Editing a minibinder against a Pseudomonas HEPN domain protein

The binder covers a mostly helical surface of a HEPN domain-containing protein from Pseudomonas, where aromatic and aliphatic side chains lie among charged ones. All structures and binding outcomes here are computed, not measured.

Target sequence: MQQLAHEERLSGQKIKKERLEELYILVCHWGNLFFSQYMSLNLVMEGHIDYNEYLDRTSTKDLGGFDFSRIEMIIDIYGAQLGPSYEKVMEAREAINEVNAAHKFAYKQGRPGDVYKRPAADAQMAFGEACDELKRVISEAARAA

Starting 63-residue binder: MTKEDIDFLEDSIREIGESYPGASQGQALAYYLKKRLGISFREILEMTTEELVKLLKKLEEEQ

Predicted structure:
């Protein structure tokens, strides 16, 4: 009885560690997706490509099994202590979305996009920093498991 | 900027990211440029995309 319970506890710790390692990789991929989006939108803001070309270069909404919902599932099940760091990433993401929406609105009016570069860069920097902090906390949690 | 320049930039960022496993592509780019030239991530984000492409091409030529 105690040997079986011990073995089940070790197996549960191994599964948790594996899910946290998977979460780390998912956060890396998520950060990469947003940086790629930022660089492409910078080209629009600078006038080098239009929005249709931007959409062509970034065209796909289907991330397969990667997506945001999987990140949330792992945090909810295995990483409740990661919540504060995750919320900071979500706040930084919303700041990016706000700048991008304002830029898109101005673009549709035929207005220049260059004024959005500084706010977009600031938001992207904050998002990258939040992702790096989340990854650090994930790493600590995975080592402790 | 030409389409070839844009493709070069995207390829360069991907390749740099592969050299720094575990870092985001933006952070990997920052580490790379800080190591090679001593510039900060803020300086990178304040560059025009054309300036960044020219910088990366120059660094590639030095290899």
């Amino acid at each position: 009885m105690q040997q079986l319970a011990h073995e089940e506890r070790l197996s549960g710790q191994k599964i948790k560690k594996e899910r946290l390692e998977e979460l780390y990789i998912l956060v890396c991929h998520w950060g990469n997706l947003f940086f790629s989006q930022y660089m492409s939108l910078n080209l629009v803001m600078e006038g080098h490509i239009d929005y249709n070309e931007y959409l062509d270069r970034t065209s796909t909404k289907d991330l397969g099994g990667f997506d945001f919902s999987r990140i949330e599932m792992i945090i909810d099940i295995y990483g409740a202590q990661l919540g504060p760091s995750y919320e900071k990433v979500m706040e930084a993401r919303e700041a990016i979305n706000e700048v991008n929406a304002a830029h898109k609105f101005a673009y549709k009016q035929g207005r220049p996009g260059d004024v959005y570069k500084r706010p977009a860069a600031d938001a992207q920097m904050a998002f990258g920093e939040a992702c790096d902090e989340l990854k650090r906390v994930i790493s600590e949690a995975a080592r402790a498991a | 900027m030409t389409k070839e320049d844009i493709d070069f930039l995207e390829d360069s960022i991907r390749e740099i990211g592969e050299s720094y496993p575990g870092a985001s592509q933006g952070q990997a780019l920052a580490y790379y440029l800080k190591k090679r030239l001593g510039i900060s991530f803020r300086e990178i984000l304040e560059m025009t995309t054309e300036e960044l492409v020219k910088l990366l091409k120059k660094l590639e030529e030095e290899q």

Each trial edits the parent sequence, meaning the best binder so far, and is compared with it.

Trial 1. Do Q25→D and T49→S leave predicted binding better or worse than in the parent sequence?

Result: Better. In binder helix 2, D25 keeps the glutamine's packing and backbone hydrogen bond with target N32. In helix 4, S49 keeps the hydrogen bonds to target E46 but, lacking threonine's methyl group, no longer touches target L43. Binder Q27 gains packing against target D132. The contacts do not single out either edit, and both carry forward.

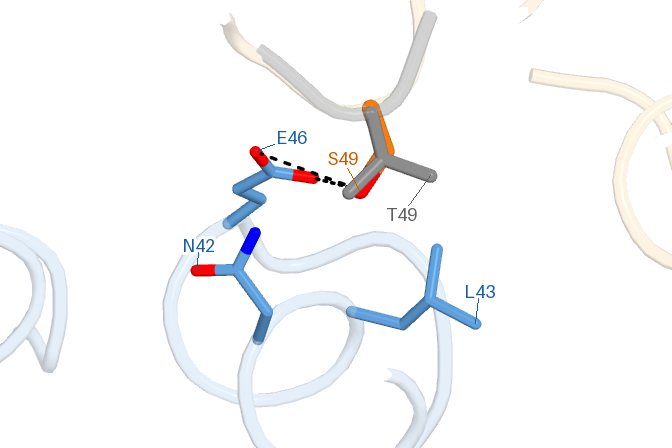
T49→S beside target N42, L43 and E46, with the old side chain gray, the new one orange and target residues blue. In every panel, a dashed line is a polar contact in that particular model; the description keeps to bonds found in a majority of the models.

Trial 2. Would a variant with S24→D and Q27→I be expected to bind less well than the parent sequence?

Result: Yes, less well. Loop residue S24 rests against target G31, which D24 only grazes. Q27, in helix 2, hydrogen-bonds to target D132 and K135, whereas nonpolar isoleucine makes no lasting contact. Losing those bonds is a plausible cost, though the edits are not separated.

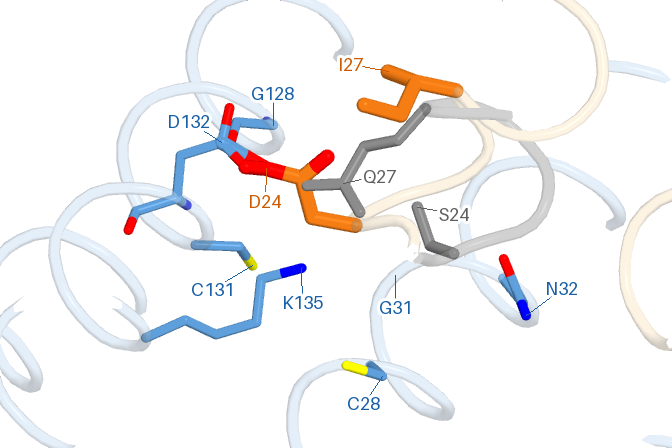
S24→D and Q27→I near target G31, D132 and K135.

Trial 3. How do Q27→Y and R42→W affect predicted affinity?

Result: Affinity decreases. Y27 packs against target M125 and G128 in place of glutamine's hydrogen bonds. In helix 3, W42 touches target D122 but cannot form arginine's salt bridge with it. Aromatic bulk seems a poor exchange for these polar contacts.

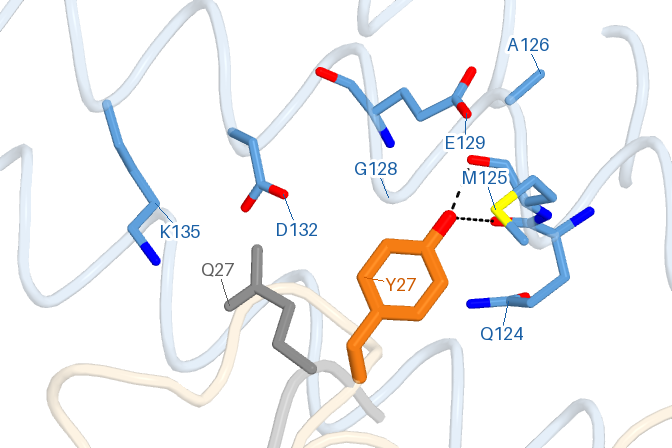
Q27→Y near target M125, G128, D132 and K135.

Trial 4. With M1→L and D25→S, is modelled binding better or worse?

Result: Neither; it looks about equal. At the binder's N-terminus, L1 keeps methionine's contact with target H48 but not with target L43. S25 retains the backbone bond to target N32 and trades packing for another hydrogen bond. Small losses and gains may cancel, and the parent sequence stays.

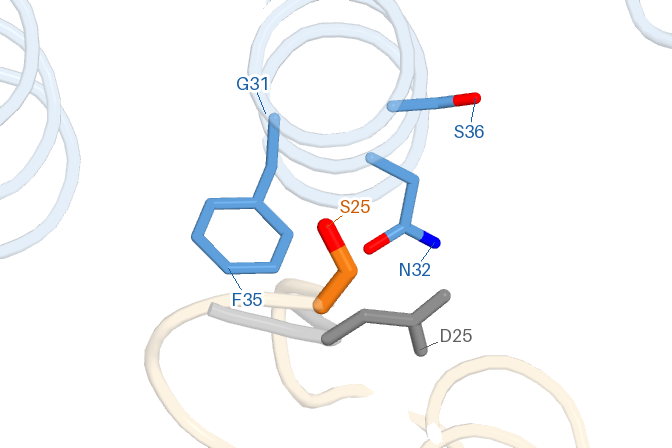
D25→S beside target N32 and F35.

Trial 5. Would M1→K with L29→K weaken predicted binding?

Result: Yes, greatly. In the parent sequence, M1 lies against target L43 and H48, and L29 in helix 2 against target F35. Charged lysines probably suit these nonpolar contacts poorly, but the variant has no reliable placement on the target from which to read new contacts.

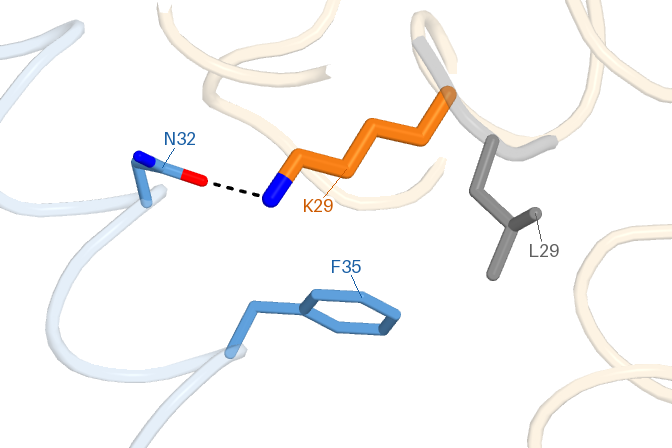
L29→K with target N32 and F35.

Trial 6. What is the computed effect of S24→D and D25→Y on affinity?

Result: Affinity increases greatly. D24 adds target C28 to serine's contact with target G31, despite lying near the like-charged target D132. Y25 keeps the contacts with target N32 and reaches target F35. Burying one ring against another is a plausible gain, although neither edit is tested alone. Both enter the parent sequence.

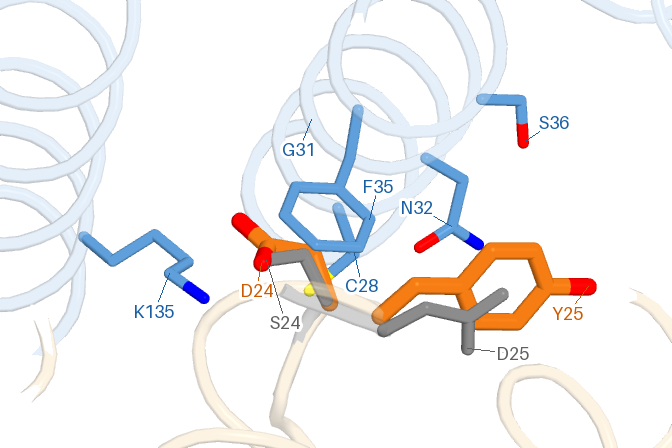
S24→D and D25→Y beside target C28, G31, N32 and F35.

Trial 7. Is the binder predicted to hold the target better or worse with D7→N and R42→Y?

Result: Far worse. In helix 1, N7 reduces a salt bridge with target R57 to a hydrogen bond. Y42 hydrogen-bonds to target R118 but gives up arginine's bridge to target D122 and packing against target M125. Either lost charge pair could matter.

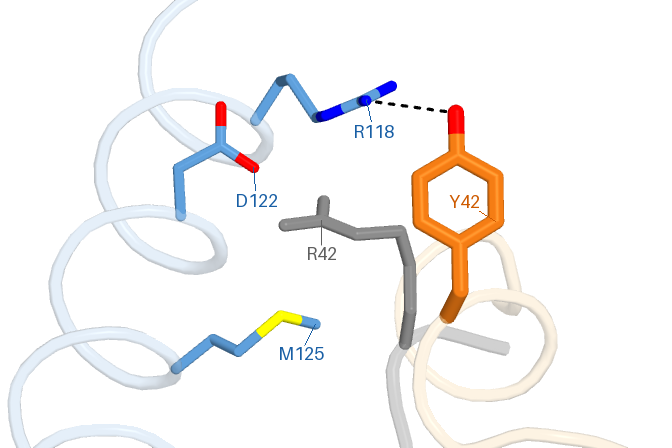
R42→Y near target R118, D122 and M125.

Trial 8. Should A23→F with S49→T be expected to bind less well?

Result: Yes, much less well. Loop residue A23 brushes target C28 and K135, and phenylalanine brushes only the latter. T49 regains target L43 and keeps its bonds to target E46. Binder L9 and E10 lose packing against target M39 and R57, respectively, but the contacts do not clearly explain so large a drop.

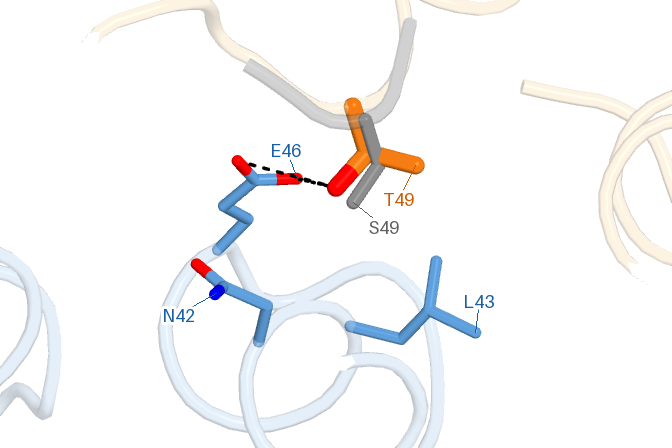
S49→T beside target N42, L43 and E46.

Trial 9. What do D24→N and L29→I do to modelled affinity?

Result: Affinity falls sharply. N24 keeps target G31 but exchanges target C28 for N32, while I29 still meets target F35. Binder G22 loses its backbone bond to target Y24. Removing the charge or branching the side chain nearer the backbone may disturb the loop's fit.

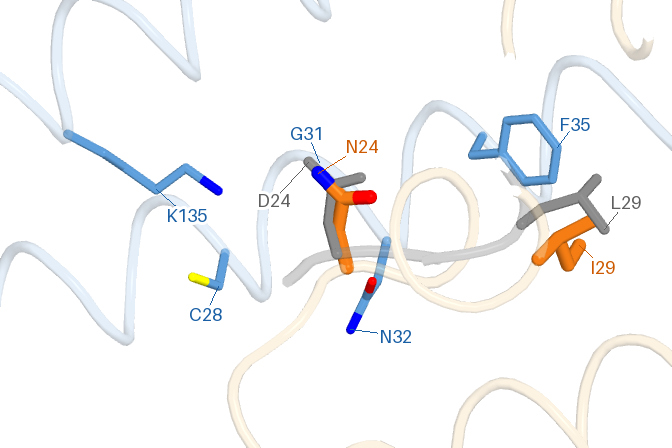
D24→N and L29→I near target C28, G31, N32 and F35.

Trial 10. Do K3→R and L29→I make predicted binding better or worse?

Result: Worse. K3, in helix 1, hardly reaches target R57. Arginine forms a salt bridge with target E53 but brings its positive charge close to that same R57. I29 again keeps target F35. Its presence in two weaker variants hints that leucine's shape fits better.

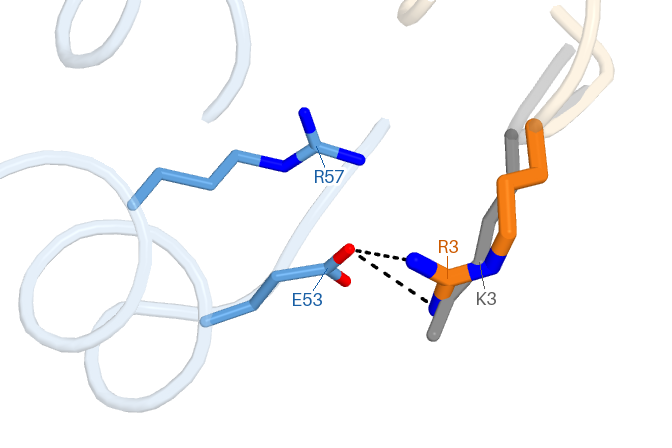
K3→R beside target E53 and R57.

Trial 11. Would R42→E alone lower predicted affinity?

Result: Yes, by a large margin. Glutamate still packs against target M125, but the salt bridge to target D122 disappears. Arginine also lies near the positive target R118, yet reversing the charge brings no bridge there. Pairing with target D122 therefore appears to be this position's main job.

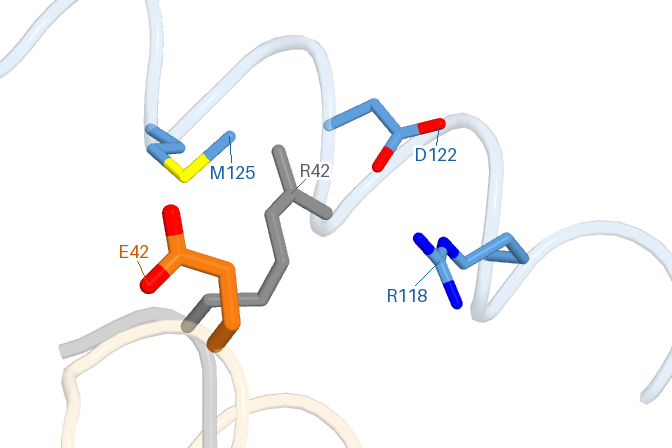
R42→E with target R118, D122 and M125.

Trial 12. How does computed affinity respond to F41→W and R42→V?

Result: It decreases greatly. F41, in helix 3, packs against target F35 and M125, while tryptophan settles against neither, perhaps because it is too large. V42 keeps target M125 but loses the bridge to target D122, which could itself account for much of the drop.

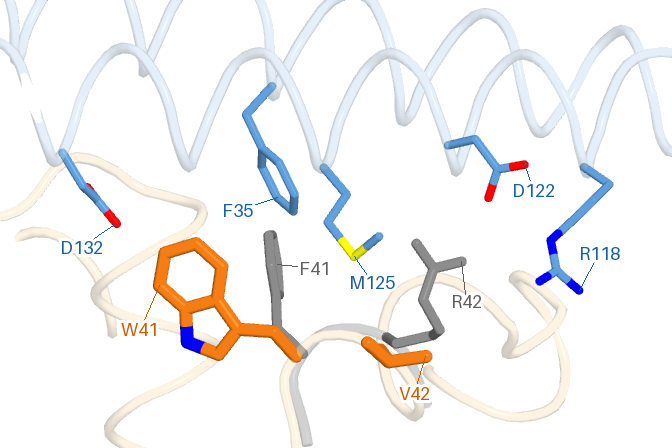
F41→W and R42→V near target F35, D122 and M125.

Trial 13. Is modelled binding better or worse with L45→F and M47→I?

Result: Worse. In helix 3, F45 adds target F35 and Q124 to leucine's packing partners, target Y38, A121 and M125, but loses the backbone bond to target Y38. Binder F41 loses target F35, suggesting crowding. In the following loop, I47 drops methionine's faint contacts with target E46 and K117.

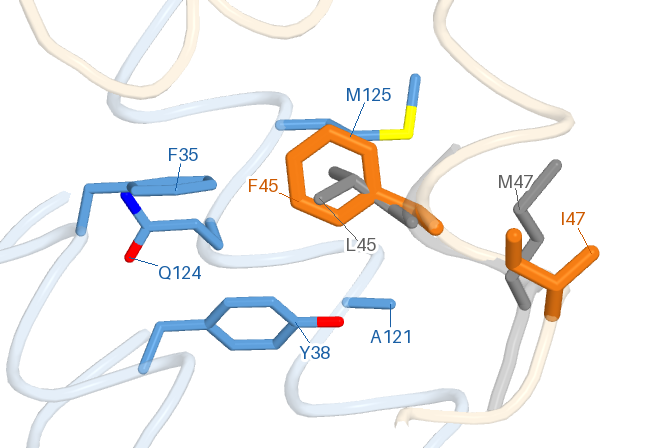
L45→F and M47→I with target F35, Y38, A121, Q124 and M125.

Trial 14. Would the F41→Y variant be predicted to bind less well?

Result: No, it would bind better. Tyrosine preserves the ring's packing against target F35 and M125 and adds a hydrogen bond to target Q124. A few packing contacts shift elsewhere, but the new hydroxyl finding a partner is the likely gain. Y41 joins the parent sequence.

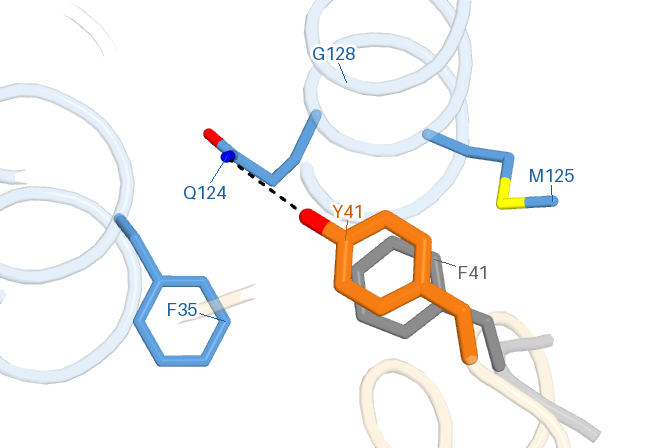
F41→Y beside target F35, Q124 and M125.

Trial 15. What effect does E10→L have on expected affinity?

Result: Affinity decreases. E10, in helix 1, forms salt bridges with target R57 and K61, whereas leucine only packs against the arginine. This basic patch apparently prefers a negative charge to a hydrocarbon.

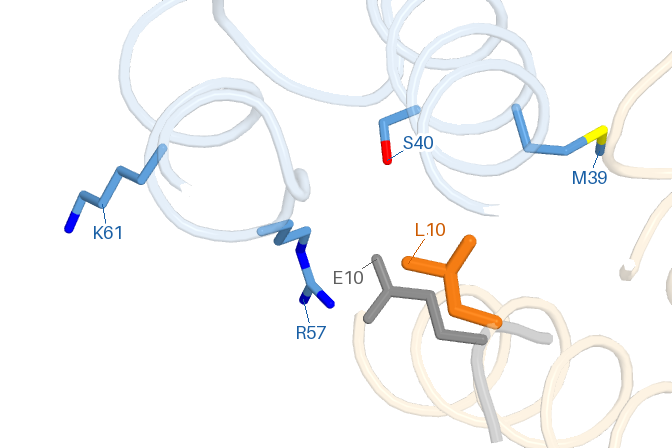
E10→L near target R57 and K61.

Trial 16. Do K3→W and Y25→T leave computed binding better or worse?

Result: Far worse. W3 turns lysine's glancing contact into packing against target I49, E53 and R57. T25 hydrogen-bonds to target N32 and still touches target F35, but offers less surface than tyrosine. Binder G22 and D24 lose target K135 and C28, respectively. Losing the ring may loosen this region, though tryptophan could share the blame.

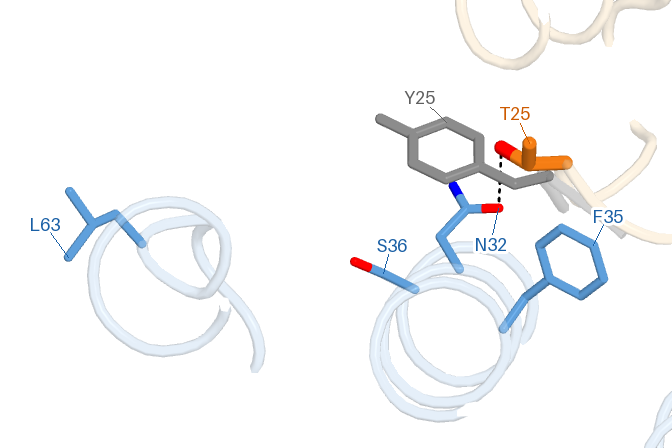
Y25→T beside target N32 and F35.

Trial 17. Would L29→K with T48→I be expected to weaken binding?

Result: Yes, greatly. K29 still lies against target F35, but brings a charge to a nonpolar contact, and binder Y25 loses packing against target N32. Loop residue 48 only skims target E46 and K117 before and after. Lysine is the likelier cause, since trial 5 also contains it.

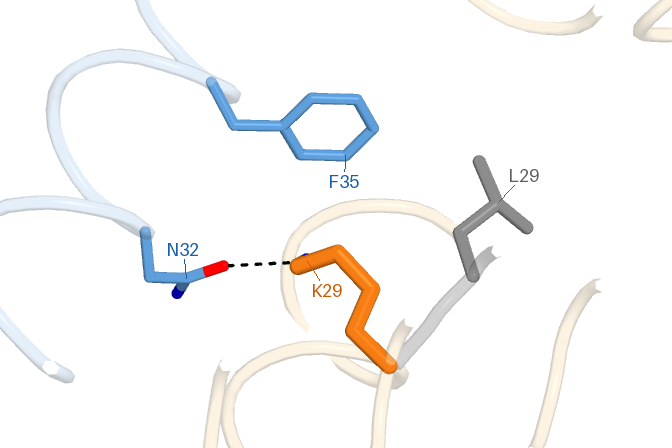
L29→K next to target N32 and F35.

Trial 18. How do E10→I and Q27→E change predicted affinity?

Result: Affinity drops steeply. I10 packs against target R57 but forfeits both salt bridges. E27 pairs with target K135 yet faces the like-charged target D132, whereas neutral glutamine hydrogen-bonds to both. Binder R42 also loses its bridge to target D122, so several electrostatic costs probably combine.

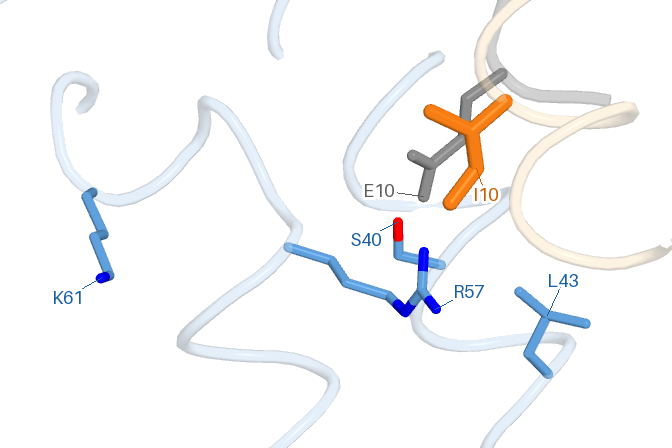
E10→I near target R57 and K61.

Trial 19. Does K34→F make modelled binding better or worse?

Result: Neither; it looks about equal. Neither side chain at this helix 2 position holds a contact with the target, which probably explains the indifference. The parent sequence stays.

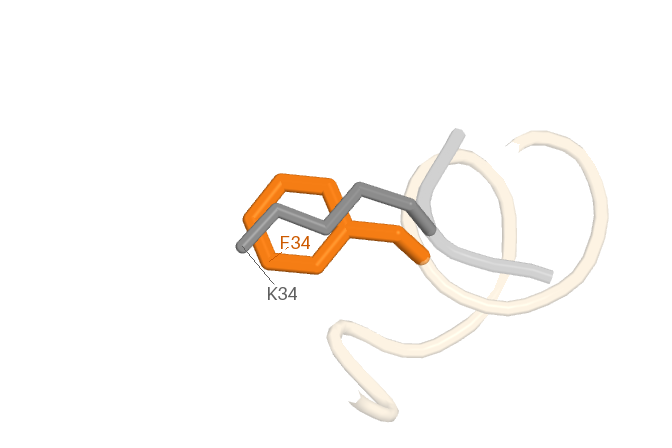
K34→F, with no target residue close enough to be drawn.

The best design comes from trial 14 and differs from the start by S24→D, Q25→Y, F41→Y and T49→S. It is predicted to bind far better than the starting binder, with a confidently modelled interface.

Final binder: MTKEDIDFLEDSIREIGESYPGADYGQALAYYLKKRLGISYREILEMTSEELVKLLKKLEEEQ

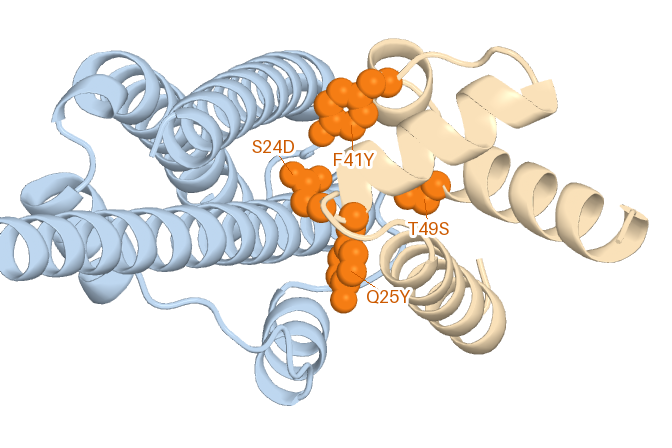
The final complex, with the target pale blue, the binder pale orange and side chains that differ from the start as orange spheres.

For this target, the predictions favor well-fitted nonpolar side chains around its F35, Y38, M39 and M125. The binder supplies I13, L29 and L45, along with Y25, which also contacts target N32, and Y41, whose hydroxyl reaches target Q124.

Around that center, they favor matched polar groups: binder R42 for target D122, acidic D7 and E10 for the target's R57 and K61 patch, and neutral Q27 between target D132 and K135. Single edits support Y41, R42 and E10 most directly. Binder D24 against target C28 and G31, and S49 at target E46, are supported only by paired edits.

The predictions disfavor removing the charge at binder position 10 or 42. Less certainly, they disfavor lysine or isoleucine at 29, replacing glutamine at 27, and bulkier side chains such as tryptophan at 41 or phenylalanine at 45.